A methionine on a loop of the target, a DsrE family protein from Enterobacterales, touches all three binding loops of a nanobody. Every structure and outcome described here is a computed prediction rather than a laboratory measurement.

Target sequence: MKVVFHVSESTHCIPAFNSATNLLKARNGKYTDIHIVFTGSAISTLIADSDESPNWETLQQANVILLACENAMRANSITLDRLLMGVSSVTAGILALVEHQQEGYFYIKP

Starting nanobody: EVQLVESGGGLVQPGGSLTLSCAASGFTVSDRDSAWYRQAPGKKRELVAGISTGGRPMYMDSVKGRFTISRDNAKNSVYLQMNSLRAEDTAVYYCATNDKRRRYYRRLDDYFDLWGQGTLVTVSS

Modelled complex:
């Protein structure tokens, strides 16, 4: 099963964390490939010392892939070195979301 | 030619300590995210600890408070200090890096594109 979450606002980060956690629990160890694409204001939660960073680290431990939109990073003056370890960037969040769906990821916007 | 070389593995008693070293050559280690992974016999390779390009450490819950990851830029090396070792820590330990400027959005263990050969740590009486 492949799922891509789109998180565009910081206020959606807790719902996104809960949804990803609940999906992993419901799958009960079955193959589940979860990616999260961060755009807009949500990008700031990927900063290593953010209040939300422990939740993202928990998901990374469960092999959830976190993807930062470079357009959002630039808009928020966030450089790659400020992000959590293991966070990849994508040139444009919307393009990444379309490409994921072309590759069979179910799109979820919490 | 880029490579990572781990060292410092060996046999240690439960409760003991060990320091693993990872020497990087052909690139500047602080330009990359770095991590330690381990693989016990018959198990999947799992993340142990990581350090971002910015120097922020991250630890799996199973090793928090016992292990410390660090980076020495002058020696171009990454270290894993392992304290209070347990039998379940027995594994081959691998050092891994990724150039954070290169995009990659697969599973987290696919994120790291350069790996060492591994060093065996055995925790046994």
């Amino acid at each position: 099963m492949k799922v891509v979450f789109h998180v565009s606002e910081s206020t959606h980060c807790i719902p996104a964390f809960n949804s990803a956690t609940n999906l992993l629990k419901a799958r009960n160890g079955k193959y589940t490939d979860i990616h999260i694409v961060f755009t807009g204001s949500a990008i700031s939660t990927l900063i290593a010392d953010s209040d939300e960073s422990p939740n993202w680290e928990t998901l990374q431990q469960a092999n959830v892939i976190l993807l930062a939109c470079e357009n959002a990073m630039r808009a928020n003056s966030i450089t790659l070195d400020r992000l959590l370890m293991g966070v990849s960037s994508v040139t444009a969040g919307i393009l990444a979301l379309v490409e994921h769906q072309q590759e069979g990821y179910f799109y979820i916007k919490p | 030619e880029v490579q990572l070389v781990e060292s410092g593995g060996g046999l240690v008693q439960p409760g003991g300590s060990l320091t693993l070293s990872c020497a990087a050559s052909g690139f500047t280690v602080s330009d990359r995210d770095s991590a330690w992974y381990r693989q016990a016999p018959g198990k999947k390779r799992e993340l142990v600890a990581g350090i971002s390009t910015g120097g922020r450490p991250m630890y799996m819950d199973s090793v928090k408070g016992r292990f410390t990851i660090s980076r020495d830029n002058a020696k171009n090396s990454v270290y894993l200090q392992m304290n209070s070792l347990r039998a379940e820590d027995t594994a081959v330990y691998y050092c891994a890096t990724n150039d954070k400027r290169r995009r990659y959005y697969r599973r987290l263990d696919d994120y790291f594109d350069l790996w060492g050969q591994g060093t065996l740590v055995t925790v046994s009486s």

Numbering runs sequentially along each chain, without an antibody scheme. The methionine is target Met85, and against it lie binder Asp33 from CDR1, Ser52 and Met58 from CDR2, and Phe112 from CDR3. Each candidate carries mutations in the binder and is compared with its parent sequence, the best design so far.

## Position 111

Would Y111N be preferred over the parent sequence for engaging the target? No, neither is predicted to bind better, so the parent stays. In CDR3, Tyr111 rests on target Gly86. Asparagine keeps that contact, adds target Ile65 and hydrogen-bonds to the Val64 backbone. The pose shifts, and gains and losses elsewhere may cancel.

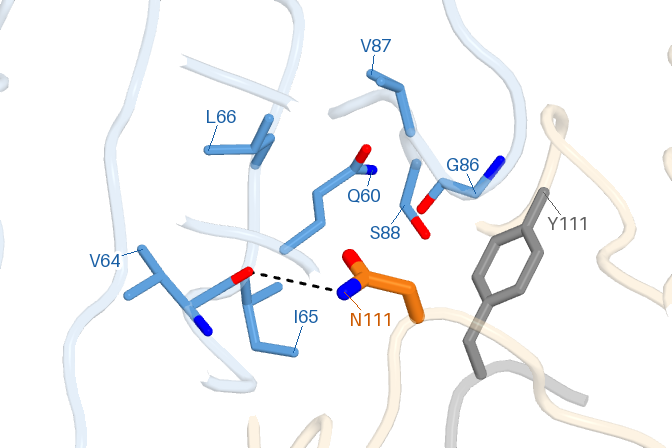
Y111N near target Val64, Ile65 and Gly86, with the old side chain gray, the new one orange and target residues blue. Only one of the repeated predictions is pictured each time, with dashes for its possible hydrogen bonds; the text goes by what most predictions agree on, which may be fewer bonds.

## Position 105

Does Y105H sacrifice binding strength? No, predicted strength improves, and this becomes the parent sequence. The CDR3 tyrosine only grazes target His35, Ile65 and Ser88. Histidine settles against Ile65 and hydrogen-bonds to Ser88, suggesting that the smaller polar ring fits here, although binder Arg103 loses its hydrogen bond to target Thr91.

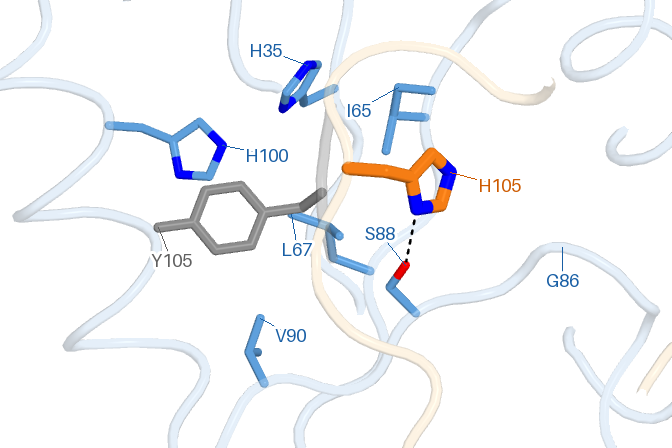
Y105H among target His35, Ile65 and Ser88.

## Position 103

If we make R103S, do we lose affinity? Yes, predicted affinity falls, and the mutation is dropped. Arg103 in CDR3 makes a backbone hydrogen bond to target Ser88, whereas serine holds no lasting contact. Since the lost bond involves the main chain, the cause may be a change in how the loop sits.

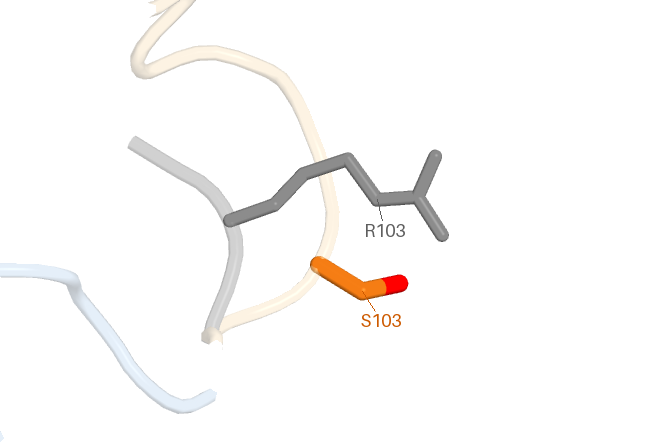
R103S, with no target residue near enough to draw.

## Position 33

Is D33Y good or bad for binding? Very bad, the prediction says. Binder Asp33 lies against target Met85 and hydrogen-bonds to the Gly86 backbone. With tyrosine, the nanobody cannot be placed reliably on the target. The ring may be too bulky for this spot, though there is no dependable structure to confirm it.

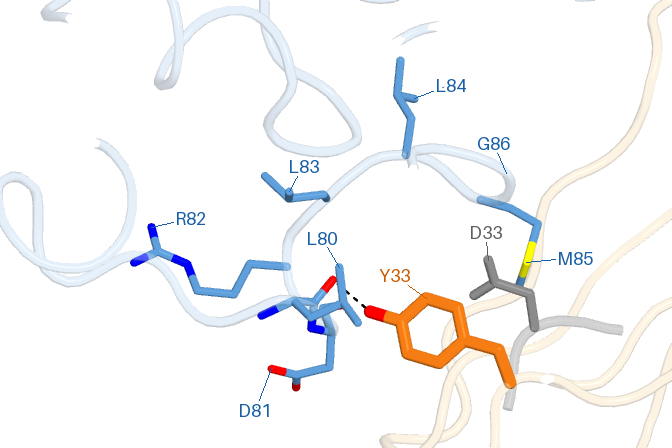
D33Y beside target Leu84, Met85 and Gly86.

## Positions 101 and 106

Does R101M+R106W leave binding unchanged? No, modelled binding goes down, and both CDR3 arginines stay. Met101 turns a faint contact with target Ser89 into a backbone hydrogen bond. Arg106 forms salt bridges with the target's Asp33 and Glu103, which tryptophan trades mainly for packing on target His35, His100, Glu103 and Tyr105. Losing the charge pairs may be the cost, but neither mutation is tested alone.

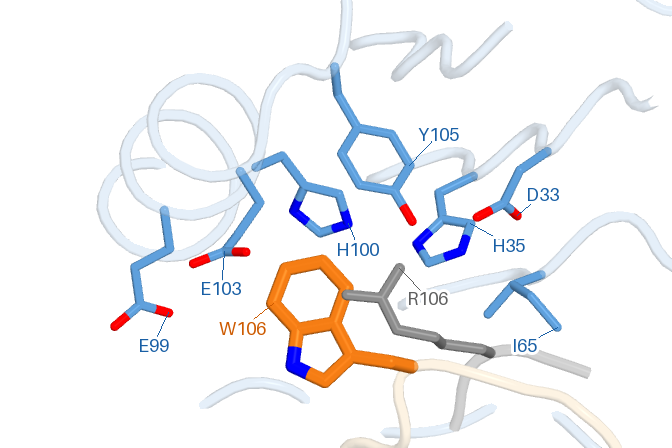
R106W with target Asp33, His35, His100, Glu103 and Tyr105.

## Position 111 again

Does Y111L compromise binding relative to the parent sequence? Yes, predicted binding suffers. Leucine leans on target Ile65 instead of Gly86, and binder Met60 leaves target Gln61, though other contacts appear. Tyrosine and asparagine both touch Gly86, so that contact may matter more than hydrophobicity.

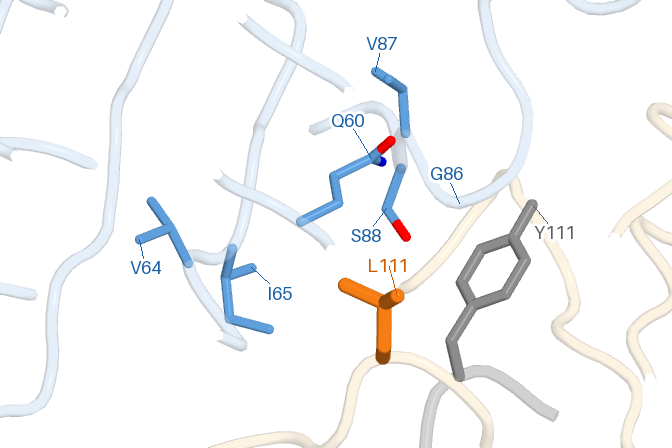
Y111L near target Ile65 and Gly86.

## Position 33 again

Would D33E be preferred for engaging the target? No, the parent sequence is expected to bind better. Glutamate keeps aspartate's contacts with target Met85 and Gly86, and binder Arg103 gains a salt bridge to target Glu70. However, binder Ser52 loses target Met85, while Thr53 and Gly54 lose target Asp81. The extra methylene plausibly nudges CDR2 away.

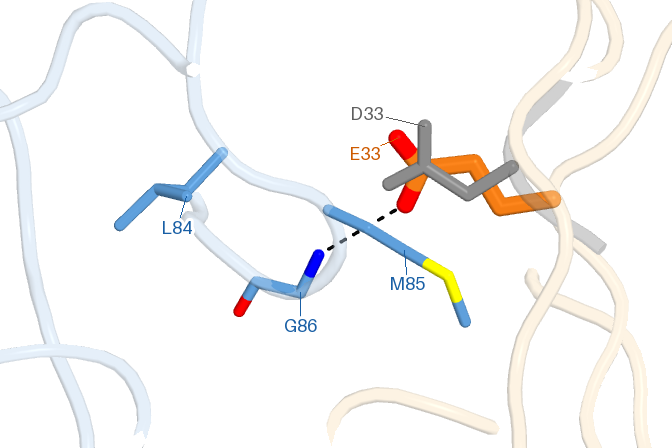
D33E against target Leu84, Met85 and Gly86.

## Positions 54 and 103

Does G54A+R103G sacrifice binding strength? No, computed strength improves, and both mutations join the parent sequence. In CDR2, Ala54 gives up glycine's backbone bond to target Asp81. Position 103 exchanges its bond to target Ser88 for one between its own backbone and that of Ser89, and binder Tyr59 gains a backbone bond to target Gln61. Glycine may let CDR3 lie along the target strand, but the credit belongs to the pair.

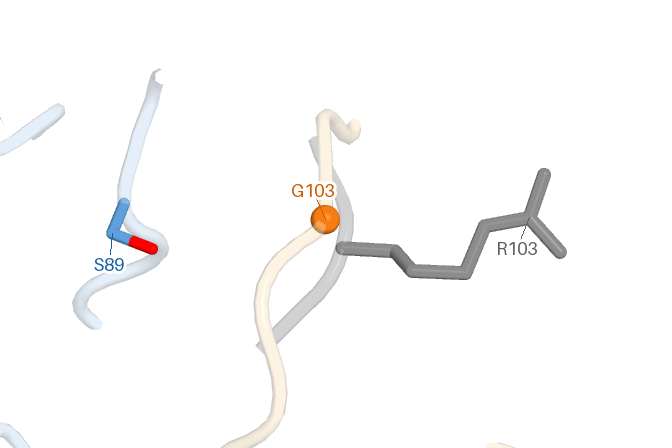
R103G next to target Ser89.

## Position 104

If we make Y104P, do we lose affinity? Yes, predicted affinity falls sharply. Tyr104 in CDR3 lies against target His35, Leu67 and His100, while proline touches Leu67 and Val90. Farther off, binder Ser52 loses target Met85 and binder Met58 loses target Gln61. In this parent sequence, the damage may come from a disturbance that spreads to CDR2.

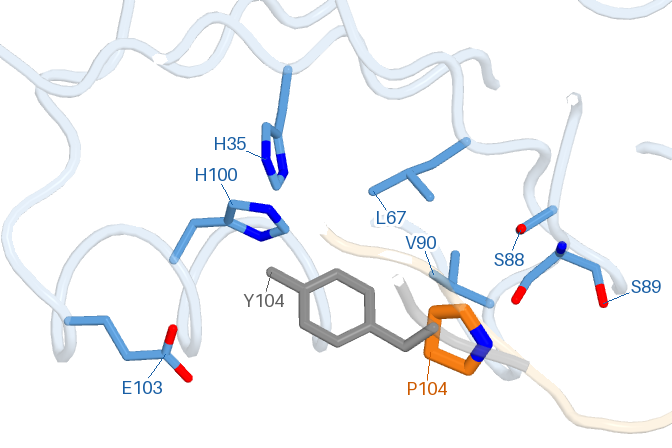
Y104P among target His35, Leu67, Val90 and His100.

## Position 100

Is K100V good or bad for binding? Bad, by a wide predicted margin. Lys100 in CDR3 lies along target Leu80 and hydrogen-bonds to the Leu84 backbone. Valine scarcely reaches Leu80, and binder Met58 loses target Gln61. Lysine probably suits this site because its long carbon chain can cover a leucine while its amine reaches a backbone carbonyl.

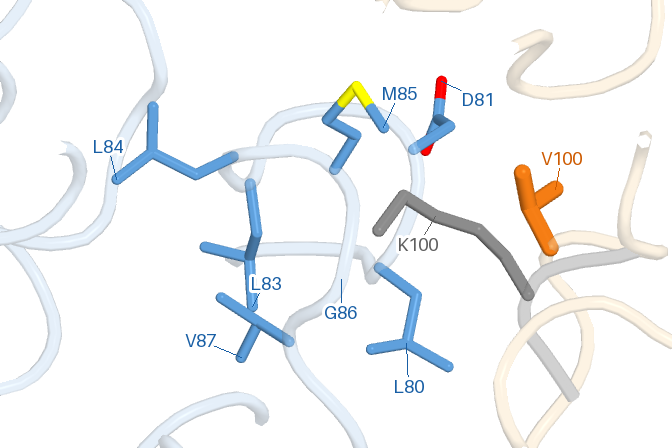
K100V near target Leu80 and Leu84.

## Position 109

Does D109E leave binding unchanged? No, predicted binding goes up, and the mutation is carried forward. Neither aspartate nor glutamate at this CDR3 position touches the target consistently, so the contacts do not explain the gain.

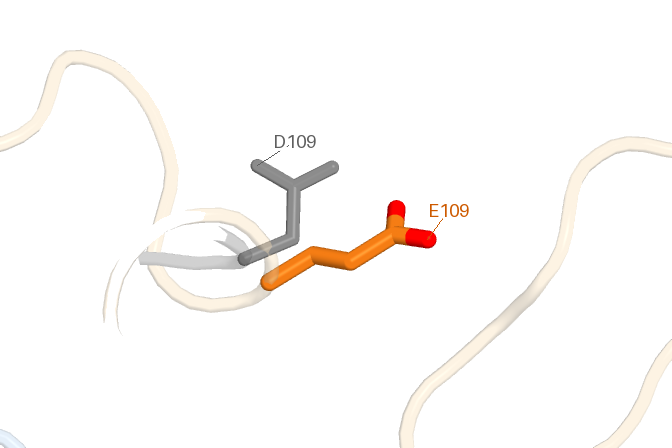
D109E, with no target residue close enough to show.

## Position 34

Does S34T compromise binding relative to the parent sequence? No, it is predicted to match the parent, which stays. Serine and threonine at this CDR1 position both merely brush target Met85, so the added methyl group seems to have little to do.

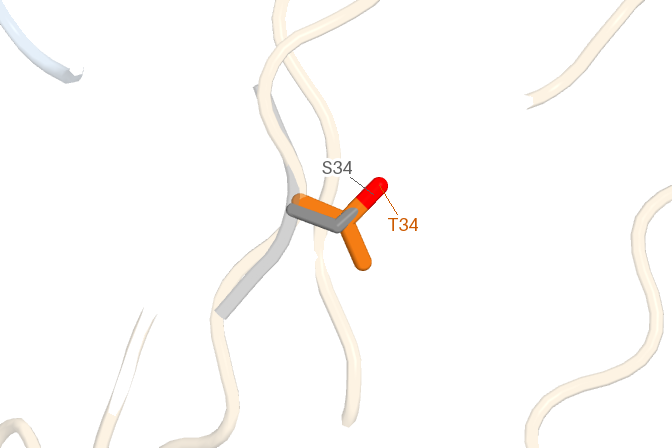
S34T, with no target residue within drawing distance.

## Positions 34 and 104

Would S34T+Y104P be preferred over the parent sequence? No, their modelled binding is about equal, and the pair is not adopted. Thr34 still only brushes target Met85. Pro104 keeps target Leu67 but gives up His35, His100 and a hydrogen bond to Glu103, while binder Lys100 and Arg102 lose contacts too. None of this explains why proline is now tolerated. Both Thr34 and Glu109 distinguish this candidate from the earlier proline one, so neither can be singled out.

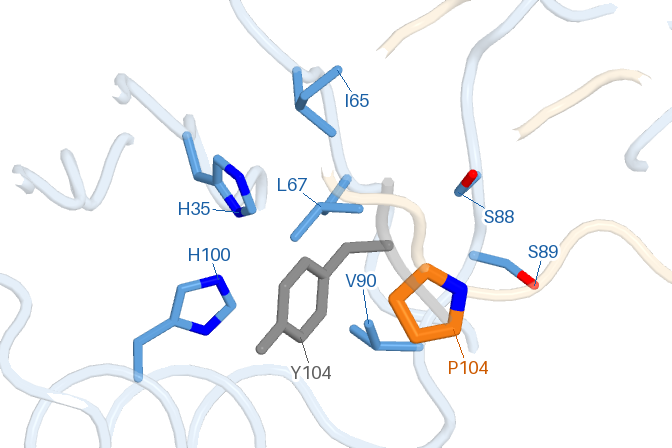
Y104P with target His35, Leu67 and His100.

## Position 101

Does R101F sacrifice binding strength? No, predicted strength is preserved, and the parent sequence stands. Arg101 hardly meets target Ser88 and Ser89, whereas phenylalanine rests on target Leu80 and pairs its backbone with that of Ser89. Added contacts do not always make a better candidate.

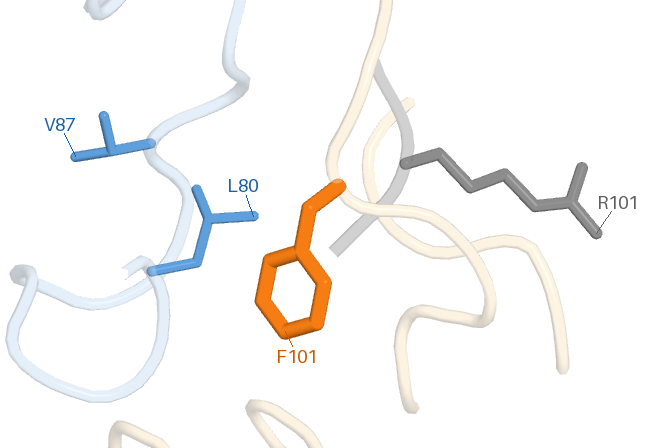
R101F beside target Leu80 and Val87.

## Position 53

If we make T53R, do we lose affinity? No, computed affinity is kept, though without a gain threonine remains. Both side chains lie against target Asp81, and arginine forms no salt bridge despite the opposite charge. Elsewhere, binder His105 gains packing on target Ile65 as binder Lys100 loses it on Leu80.

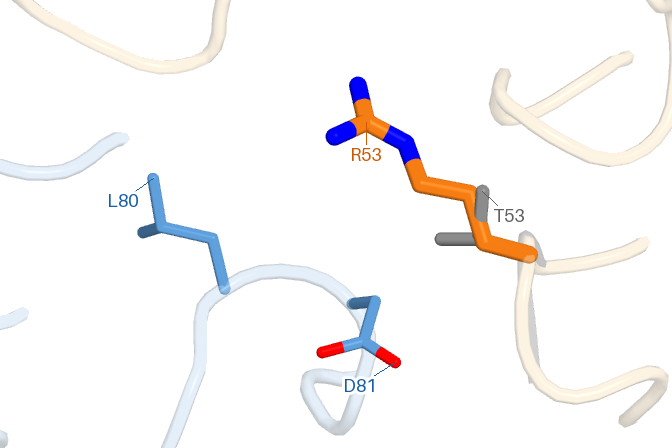
T53R next to target Leu80 and Asp81.

## Positions 107 and 110

Is R107S+D110E good or bad for binding? Neither, by prediction, so the parent sequence is retained. Arg107 skims target Asn63 and Ile65, serine skims only Ile65, and neither acid at position 110 has a stable partner on the target. Both CDR3 positions appear peripheral.

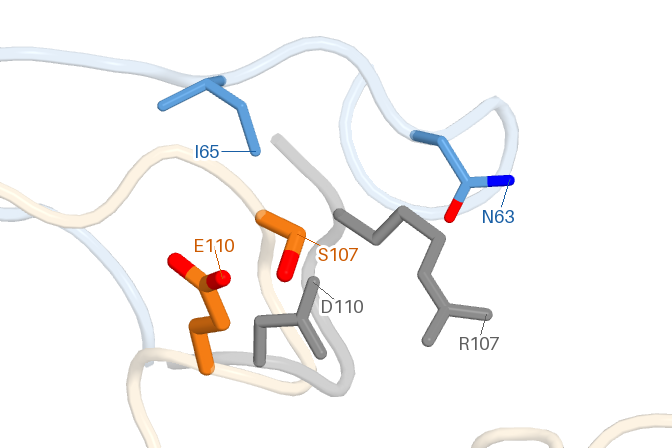
R107S+D110E with target Asn63 and Ile65.

## Position 54

Does A54E leave binding unchanged? No, predicted binding drops steeply. In the current parent sequence, Ala54 bonds backbone to backbone with target Asp81 and touches Arg82. Glutamate touches both but loses that bond and brings its negative charge close to Asp81. Repulsion probably unsettles CDR2, where Ser52, Thr53 and Met58 all lose contacts.

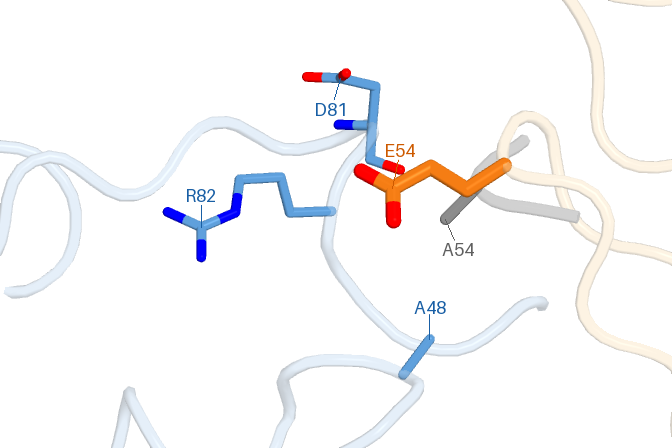
A54E near target Ala48, Asp81 and Arg82.

## Positions 104 and 105

Does Y104N+H105S compromise binding? No, it is expected to match the parent sequence, which is kept. Asparagine gives up tyrosine's packing on target His35, Leu67 and His100 and its hydrogen bond to Glu103. At binder position 105, histidine makes only glancing contact in this parent, as does serine. The tyrosine's contacts thus look dispensable, at least alongside Ser105.

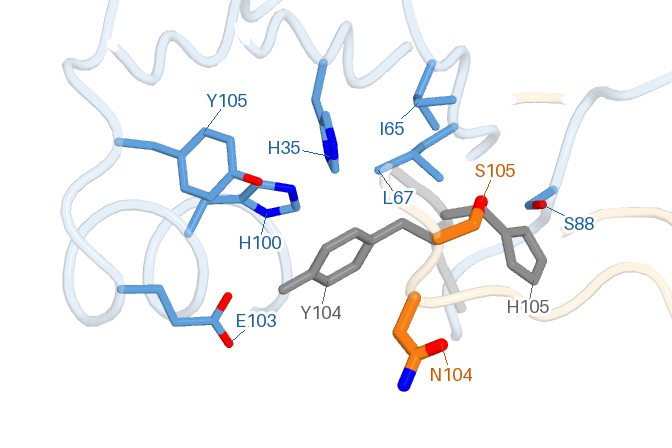
Y104N+H105S among target His35, Ile65, Leu67, His100 and Glu103.

## Positions 33 and 108

Would D33Y+L108I be preferred for engaging the target? No, the parent sequence is predicted to bind far better. There, binder Asp33 holds target Met85 and Gly86, and Leu108 in CDR3 makes a backbone hydrogen bond to target Asn63. The candidate has no trustworthy bound arrangement. D33Y alone does the same, making it the likely cause and leaving the effect of L108I unknown.

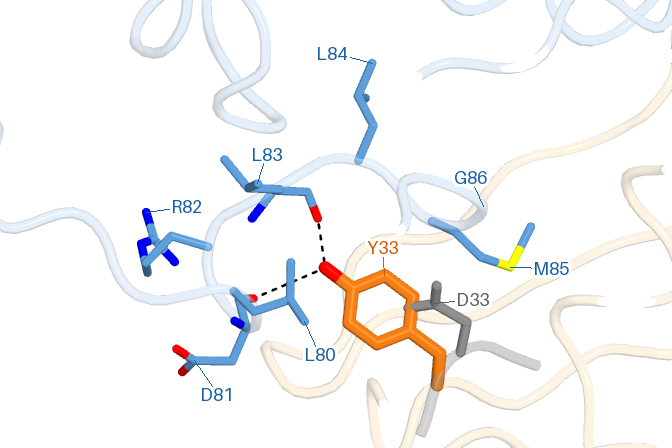
D33Y with target Leu80 through Gly86.

## The resulting nanobody

The best design carries G54A+R103G+Y105H+D109E. It is predicted to bind far better than the starting nanobody, and its interface is modelled with confidence.

Final sequence: EVQLVESGGGLVQPGGSLTLSCAASGFTVSDRDSAWYRQAPGKKRELVAGISTAGRPMYMDSVKGRFTISRDNAKNSVYLQMNSLRAEDTAVYYCATNDKRRGYHRRLEDYFDLWGQGTLVTVSS

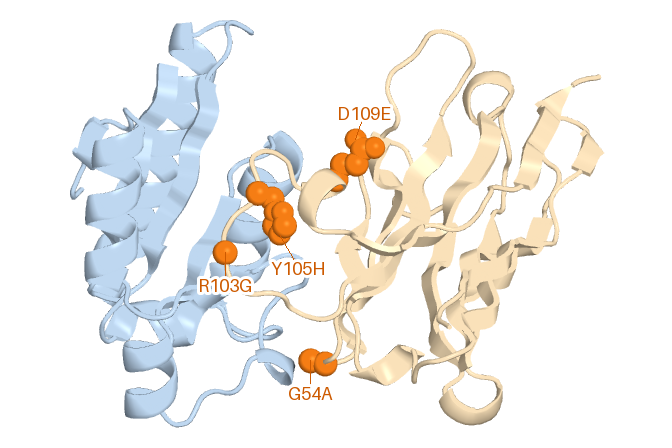
The whole final complex, with the target pale blue, the binder pale orange and side chains that differ from the start as orange spheres.

## What does this target want from a binder?

The predictions favor a close fit around the target stretch from Leu80 to Gly86. Binder position 33 does best with a short aspartate against Met85 and the Gly86 backbone, and position 100 with a long, hydrogen-bonding lysine spanning Leu80 and Leu84. Binder Ser52 and Phe112 also flank Met85, though neither is varied. Position 54 suits a small, uncharged residue beside target Asp81, and position 111 one that keeps touching Gly86, such as tyrosine or asparagine.

Along target Ser88 and Ser89, the predictions favor backbone bonding from binder Gly103, tested only together with Ala54, and histidine over tyrosine at binder position 105. Binder Arg106 appears worth keeping opposite the target's Asp33, and glutamate is preferred at 109 for no visible reason. Binder positions 34, 53, 101, 107 and 110 each tolerate some change.

The mutations to avoid are larger side chains at binder position 33, a negative charge at 54, a short valine at 100, serine at 103 and leucine at 111. Proline at 104 is a risk whose predicted cost depends on the surrounding sequence.